This site on a bacterial DUF4160 domain-containing protein posed a mixed chemical problem. Its strands and loops put hydrophobic side chains close to glutamates and histidines, so a binder had to cover greasy surface without stranding polar groups away from water.

The target sequence: MFSSFDGVRIYIYPRDHNPAHFHAYYAEYEALINSRTLEIMVGELPGKQLKRVLKWAGLVQNELLDEFIRLQQL

The starting design, a 75-residue minibinder: STEVVLSYLRQAYPTSRQAYRAAKRGDSSGTIDRLRREIAGFLQQAAAHDPLGNWADYARDTFGRAARYVDRALQ

All structures and binding effects here were computed rather than measured, and they may be mistaken.

At the start, the binder's first helix lay against target residues 28 to 30 and 41 to 44, while a loop and the third helix extended the footprint to the target's His17, His23 and Leu32. Each new design was made from, and compared with, the best one so far, called the incumbent.

## Design 1: Tyr69Arg

The binder's Tyr69, on the third helix, rested against target Glu28. So here was the deal with Tyr69Arg: it was predicted to bind better, and it became the incumbent.

Arginine kept the Glu28 contact, and its positive charge probably suited this acidic patch. Elsewhere, binder Arg17 gained a hydrogen bond to target Tyr29, while binder Trp55 lost touch with target His17.

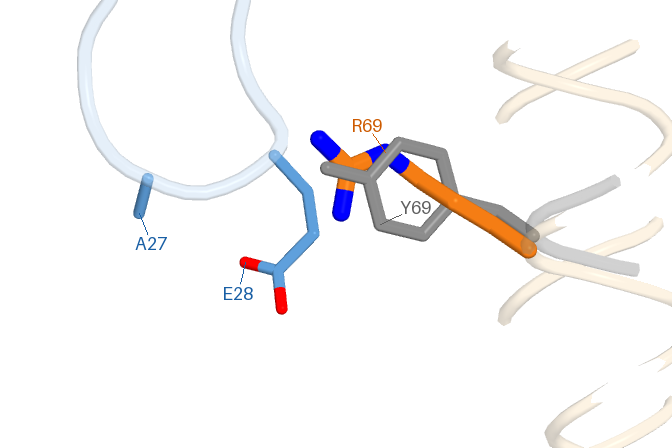
Tyr69Arg, with the old side chain in gray, the new one in orange, and target Ala27 and Glu28 in blue. Here and below, any dashes link polar atoms that lie close in one sampled model; a bond that most other predictions lack is treated as absent in the text.

## Design 2: Arg17Tyr

On the binder's first helix, Arg17 formed a salt bridge with target Glu44 and both leaned on and hydrogen-bonded to Tyr29. Bearing Arg17Tyr, the binder was expected to bind far less strongly.

No reliable bound arrangement emerged. Tyrosine can pack and donate a hydrogen bond, but it cannot form that salt bridge, which may have been part of the trouble.

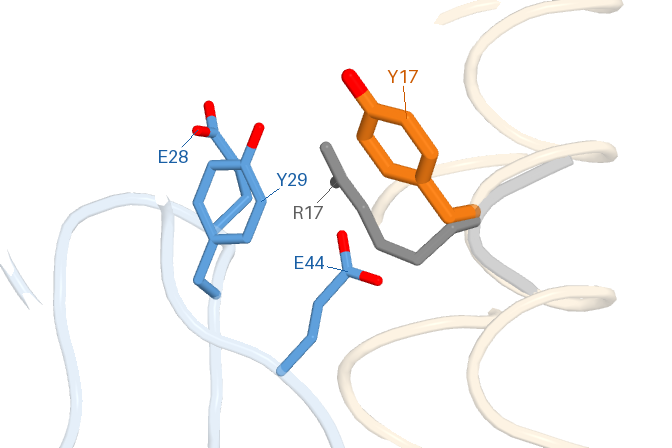
Arg17Tyr laid onto the incumbent's pose, with target Glu28, Tyr29 and Glu44.

## Design 3: Tyr20Asn

The binder's Tyr20, a turn further along the first helix, only grazed target Glu28. Tyr20Asn versus the incumbent: far weaker, by prediction.

The binder could not be placed with confidence. So faint a contact does not explain that, although the ring may have supported the binder's own structure, and asparagine is a poor helix former.

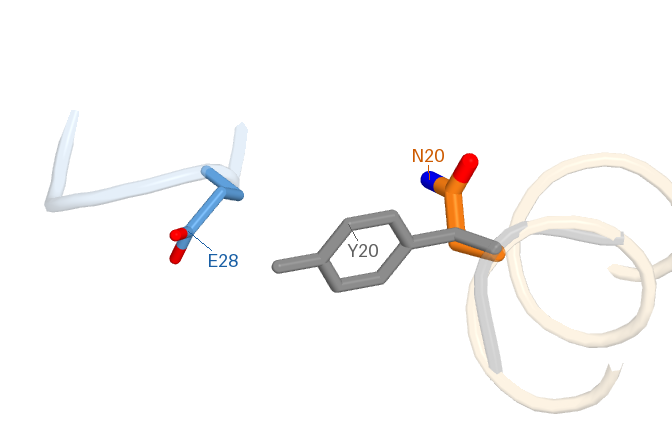
Tyr20Asn superimposed on the incumbent's pose, beside target Glu28.

## Design 4: Arg17Ile

This replacement put a branched hydrocarbon where binder Arg17 had engaged target Tyr29 and Glu44. The binder bearing Arg17Ile was modelled to stick less well than the incumbent.

Isoleucine still touched Tyr29, but the hydrogen bond and salt bridge were gone, a likely source of the penalty. The interface also shifted. Binder Arg21 hydrogen-bonded to target Tyr29, and binder Tyr20 and Trp55 settled against target Glu28 and His17, respectively, while the binder's Leu6, Arg10 and Asn54 lost packing contacts.

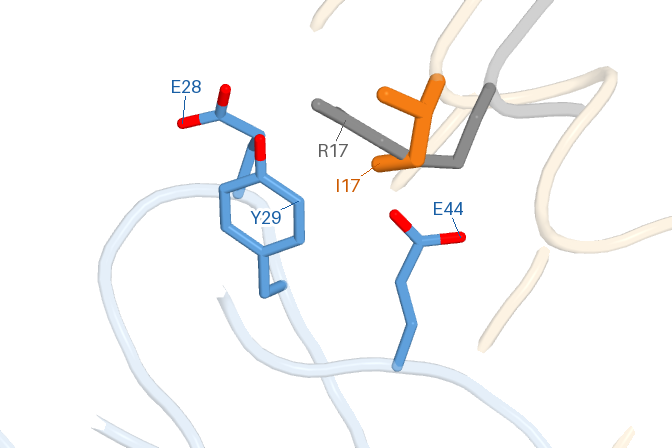
Arg17Ile among target Glu28, Tyr29 and Glu44.

## Design 5: Arg17Gln

Glutamine offered a polar but neutral side chain in place of the binder arginine that met target Tyr29 and Glu44. Here was the deal with Arg17Gln: predicted binding was much worse.

There was no trustworthy pose to inspect. Hydrogen-bonding ability apparently could not stand in for arginine's charge and reach.

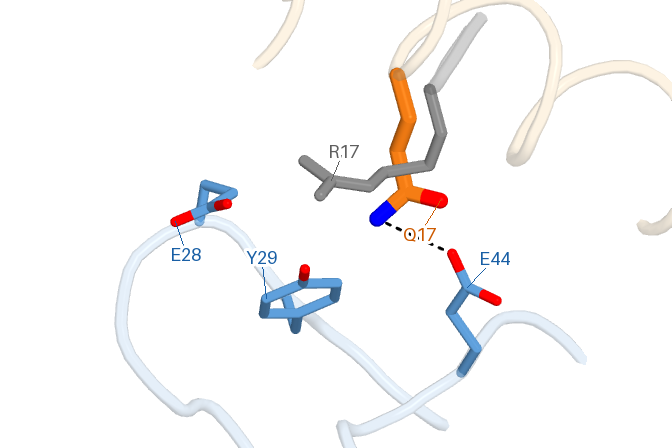
Arg17Gln with target Glu28, Tyr29 and Glu44.

## Design 6: Tyr13Glu + Arg17Lys

Both replacements fell on the binder's first helix. Tyr13 hydrogen-bonded to the backbone of target Glu30 and lay over Gly43 and Glu44, while Arg17 held the target's Tyr29 and Glu44. Carrying Tyr13Glu + Arg17Lys, the binder was computed to bind far less strongly.

No convincing complex formed, even though lysine preserved the positive charge. Trading a ring for a carboxylate among target glutamates was a plausible cause, but the two effects could not be separated.

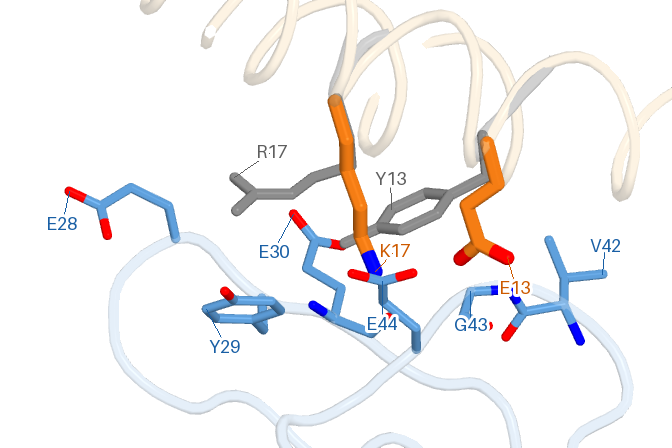
Tyr13Glu + Arg17Lys laid onto the incumbent's pose, with target Glu28 to Glu30 and Val42 to Glu44.

## Design 7: Arg17Val

Small, branched valine replaced the binder's Arg17, the partner of target Tyr29 and Glu44. Arg17Val against the incumbent: much weaker in the prediction.

Its position on the target was uncertain. Like isoleucine, valine removed the charge, and being shorter it may also have failed to reach Tyr29.

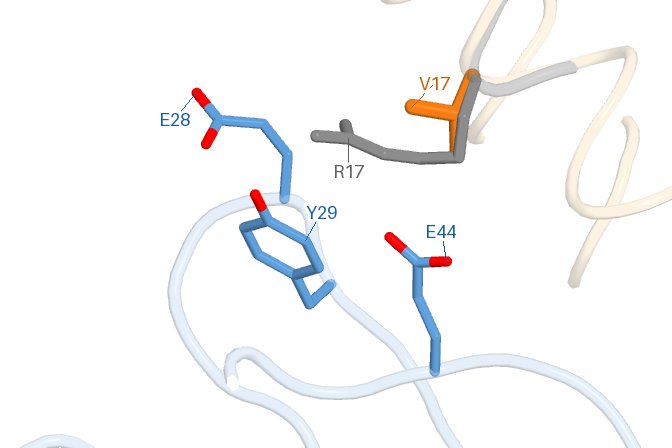
Arg17Val overlaid on the incumbent's pose, near target Glu28, Tyr29 and Glu44.

## Design 8: Tyr58Glu

From the binder's third helix, Tyr58 nestled against target His23, Leu32 and Val42. The binder bearing Tyr58Glu was predicted to stick far worse than the incumbent.

No dependable binding mode appeared. The replacement probably removed broad packing and pushed a charge toward largely nonpolar surface, where shedding water is costly.

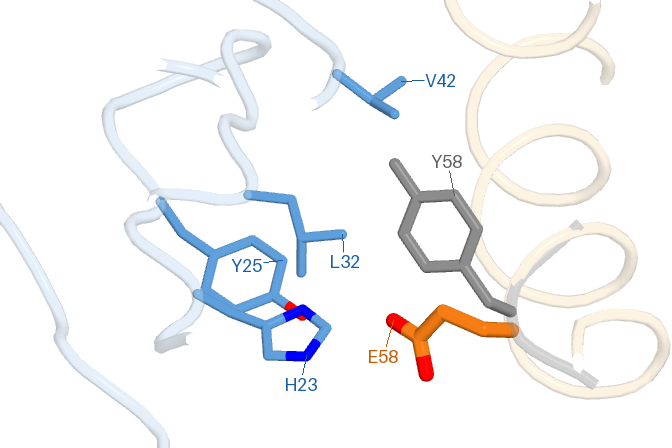
Tyr58Glu placed on the incumbent's pose, with target His23, Tyr25, Leu32 and Val42.

## Design 9: Leu9Trp

The binder's Leu9, on the first helix, touched target Val42, and tryptophan supplied a much larger hydrophobic group. The story with Leu9Trp was one of far worse predicted binding.

The modelled complex was too uncertain to yield contacts. The double ring may have been too bulky for the space beside Val42.

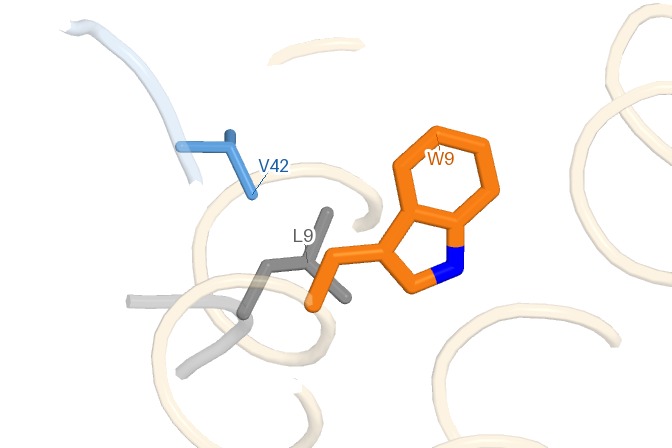
Leu9Trp next to target Val42.

## Design 10: Tyr13His + Arg65Glu

Both binder residues engaged target Glu30. Tyr13 bonded to its backbone while covering Gly43 and Glu44, and Arg65, on the third helix, formed a salt bridge with its side chain. With Tyr13His + Arg65Glu, the binder was expected to bind much less strongly.

It found no well-defined pose. Reversing the charge could have repelled Glu30, and histidine may have fallen short of the backbone, but neither replacement was tested alone.

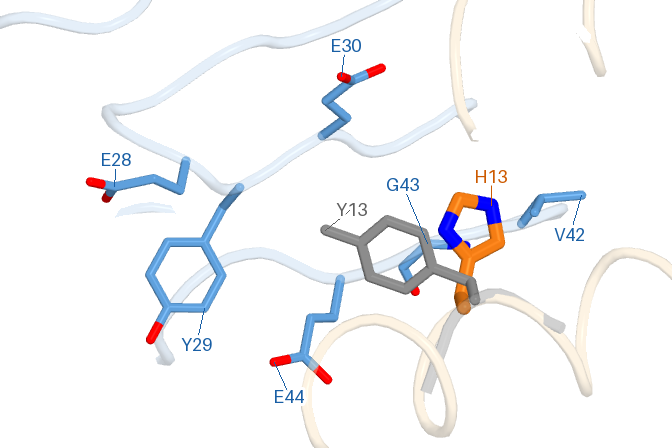
Tyr13His, from this pair, laid onto the incumbent's pose with target residues including Glu30, Gly43 and Glu44.

## Design 11: Leu9Gln

Here a polar side chain of similar size took over from binder Leu9 opposite target Val42. Leu9Gln versus the incumbent: far weaker, as computed.

No credible placement resulted. Valine's side chain offers an amide nothing to hydrogen-bond with, which suggested that this contact needed to stay nonpolar.

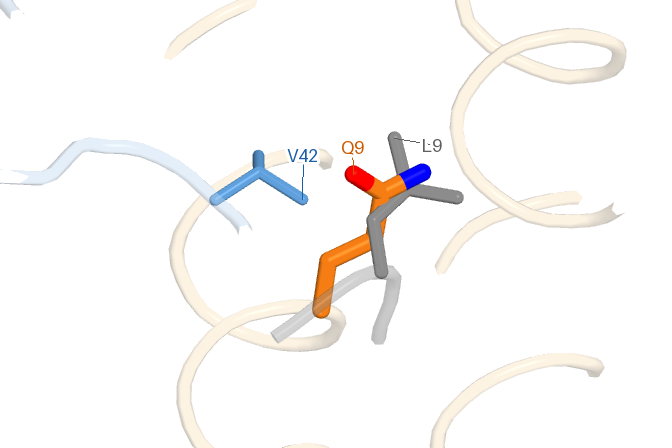
Leu9Gln beside target Val42.

## Design 12: Arg10Met

Arg10, on the binder's first helix, hydrogen-bonded to the backbone of target Met41 and pressed against Met41 and Val42. The binder bearing Arg10Met was modelled to hold on far more weakly than the incumbent.

The bound geometry was left unresolved. Methionine can mimic arginine's greasy stem but cannot donate a side-chain hydrogen bond, so the charged tip probably mattered.

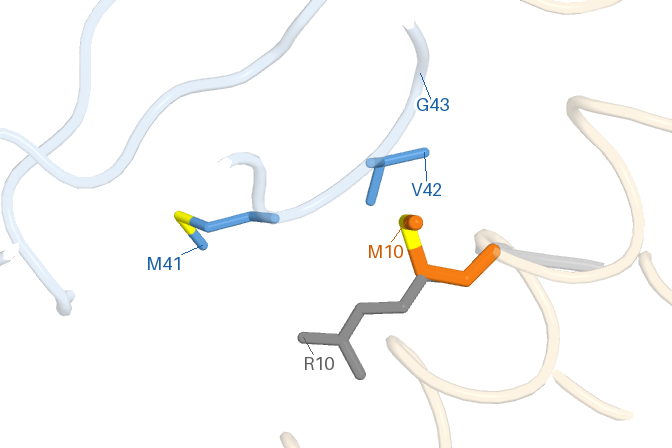
Arg10Met superimposed on the incumbent's pose, with target Met41, Val42 and Gly43.

## Design 13: Tyr20Glu

This replacement put an acid where binder Tyr20 brushed target Glu28. So here was the deal with Tyr20Glu: it was predicted to bind worse.

Glu20 made no lasting target contact. Binder Arg17 shifted from target Tyr29 to Glu28, and binder Leu6 let go of target Met41, although binder Trp55 reached target His17 and binder Thr62 hydrogen-bonded to target Glu30. Since neutral asparagine had fared worse still, loss of the ring seemed a better explanation than charge repulsion alone.

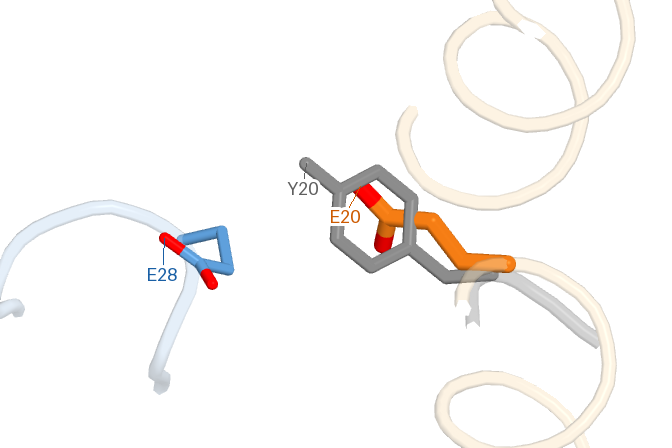
Tyr20Glu with target Glu28.

## Design 14: Asn54Tyr + Trp55Ile

In the binder's loop, Asn54 sat against target His17 and hydrogen-bonded to it through its own backbone, while Trp55 touched target Leu32. Bearing Asn54Tyr + Trp55Ile, the binder had far lower predicted affinity.

No reliable complex emerged. Asparagine often supports turns and tryptophan provides a wide packing face, so either loss, or both, could have been responsible.

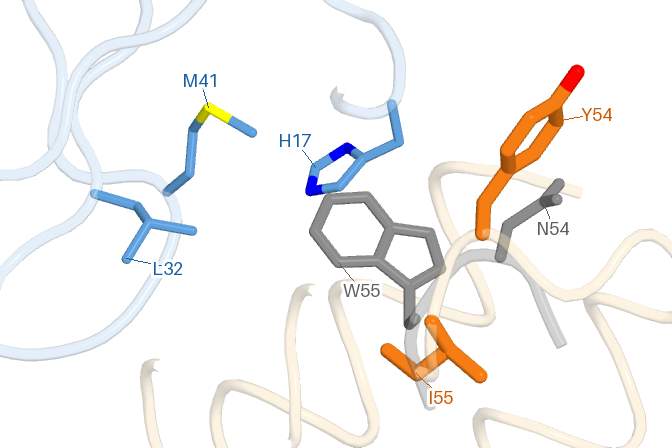
Asn54Tyr + Trp55Ile with target His17, Leu32 and Met41.

## Design 15: Leu6Ile

Leu6, early in the binder's first helix, leaned on target Met41, and isoleucine moved its branch point closer to the backbone. Leu6Ile versus the incumbent: stronger, by prediction. It joined Tyr69Arg in the new incumbent.

Ile6 reached both Met41 and Val42, suggesting a better fit to this hydrophobic patch, and binder Trp55 picked up target His21. Those gains apparently outweighed binder Arg10 losing its packing against target Met41 and Val42, and binder Arg17 losing its hydrogen bond to target Tyr29.

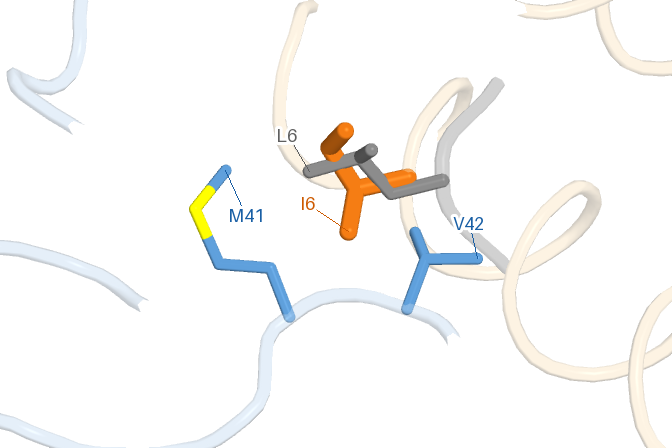
Leu6Ile beside target Met41 and Val42.

## Design 16: Leu9Phe + Pro14Ser

On the binder's first helix, Leu9 touched target Val42, whereas Pro14 had no consistent target contact. The binder bearing Leu9Phe + Pro14Ser was predicted to stick better than the incumbent, and both replacements were carried forward.

Phe9 kept the Val42 contact, Ser14 still had no steady partner, and binder Arg10 regained its packing against target Met41. Phenylalanine may have added nonpolar surface without tryptophan's bulk, and removing proline may have steadied the helix. The credit could not be assigned to either alone.

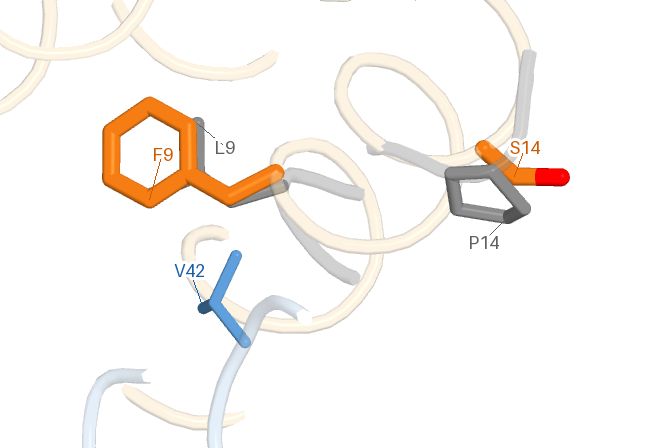
Leu9Phe + Pro14Ser with target Val42.

## Design 17: Tyr13Arg

A flexible cation replaced binder Tyr13, which had bonded to the backbone of target Glu30 and covered Gly43 and Glu44. The verdict on Tyr13Arg was much worse computed binding.

The binder had no clear resting place. Even among target glutamates, positive charge seemed unable to substitute for a flat ring with a well-placed hydroxyl.

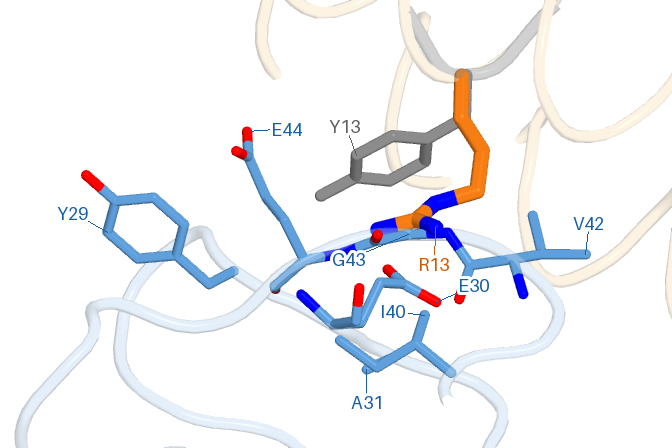
Tyr13Arg laid onto the incumbent's pose, with target residues including Glu30, Gly43 and Glu44.

## Design 18: Arg17Phe + Tyr58His

In the incumbent, Arg17 formed salt bridges with target Glu28 and Glu44 and lay against Tyr29, while binder Tyr58 contacted target His23, Leu32 and Val42. Bearing Arg17Phe + Tyr58His, the binder was expected to bind far less strongly.

No pose could be trusted. Lost charge pairing and a smaller, more polar ring at position 58 were both plausible causes, and this design could not distinguish them.

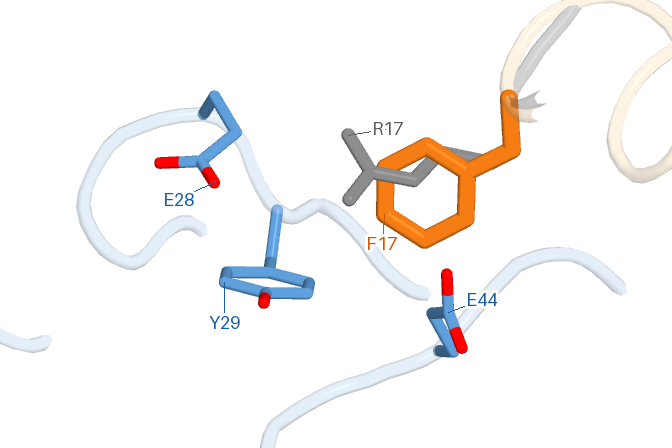
Arg17Phe, from this pair, overlaid on the incumbent's pose with target Glu28, Tyr29 and Glu44.

## What the target wanted

The best design overall was design 16, which carried Leu6Ile + Leu9Phe + Pro14Ser + Tyr69Arg. It was predicted to bind far better than the start, with a confidently modelled interface.

Its sequence: STEVVISYFRQAYSTSRQAYRAAKRGDSSGTIDRLRREIAGFLQQAAAHDPLGNWADYARDTFGRAARRVDRALQ

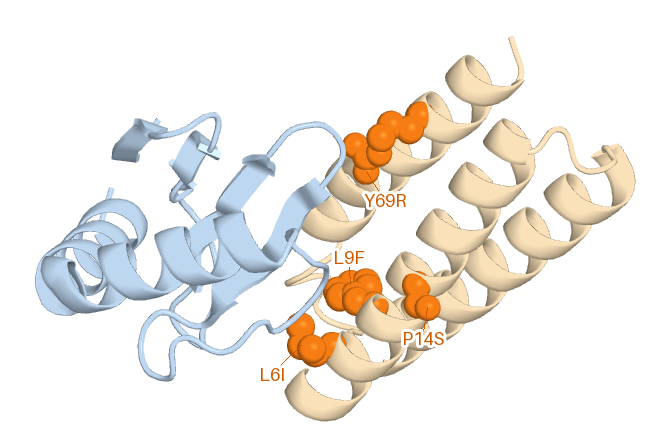
The final complex, with the target in pale blue, the binder in pale orange, and side chains that differ from the start as orange spheres.

Against the target's Met41 and Val42, the predictions favored hydrophobic side chains of suitable shape: isoleucine at binder position 6 and phenylalanine at 9, the latter tested only alongside Ser14. Against the target's glutamates they favored arginines. In the final complex, binder Arg17 paired with Glu28 and Glu44, while binder Arg65 and Arg69 both paired with Glu30.

The binder also gripped the target's backbone, through Arg10 at Ile40 and Met41, and through Tyr13 at Glu30. Its Trp55 and Tyr58 together laid aromatic rings over target His21, His23, Leu32 and Val42, and its Asn54 held target His17.

The predictions argued against neutral replacements at binder positions 10 and 17, an oversized or polar residue at 9, a charged residue in place of Tyr13 or Tyr58, and the joint replacement of Asn54 and Trp55. They also favored keeping Tyr20, even though it hardly met the target.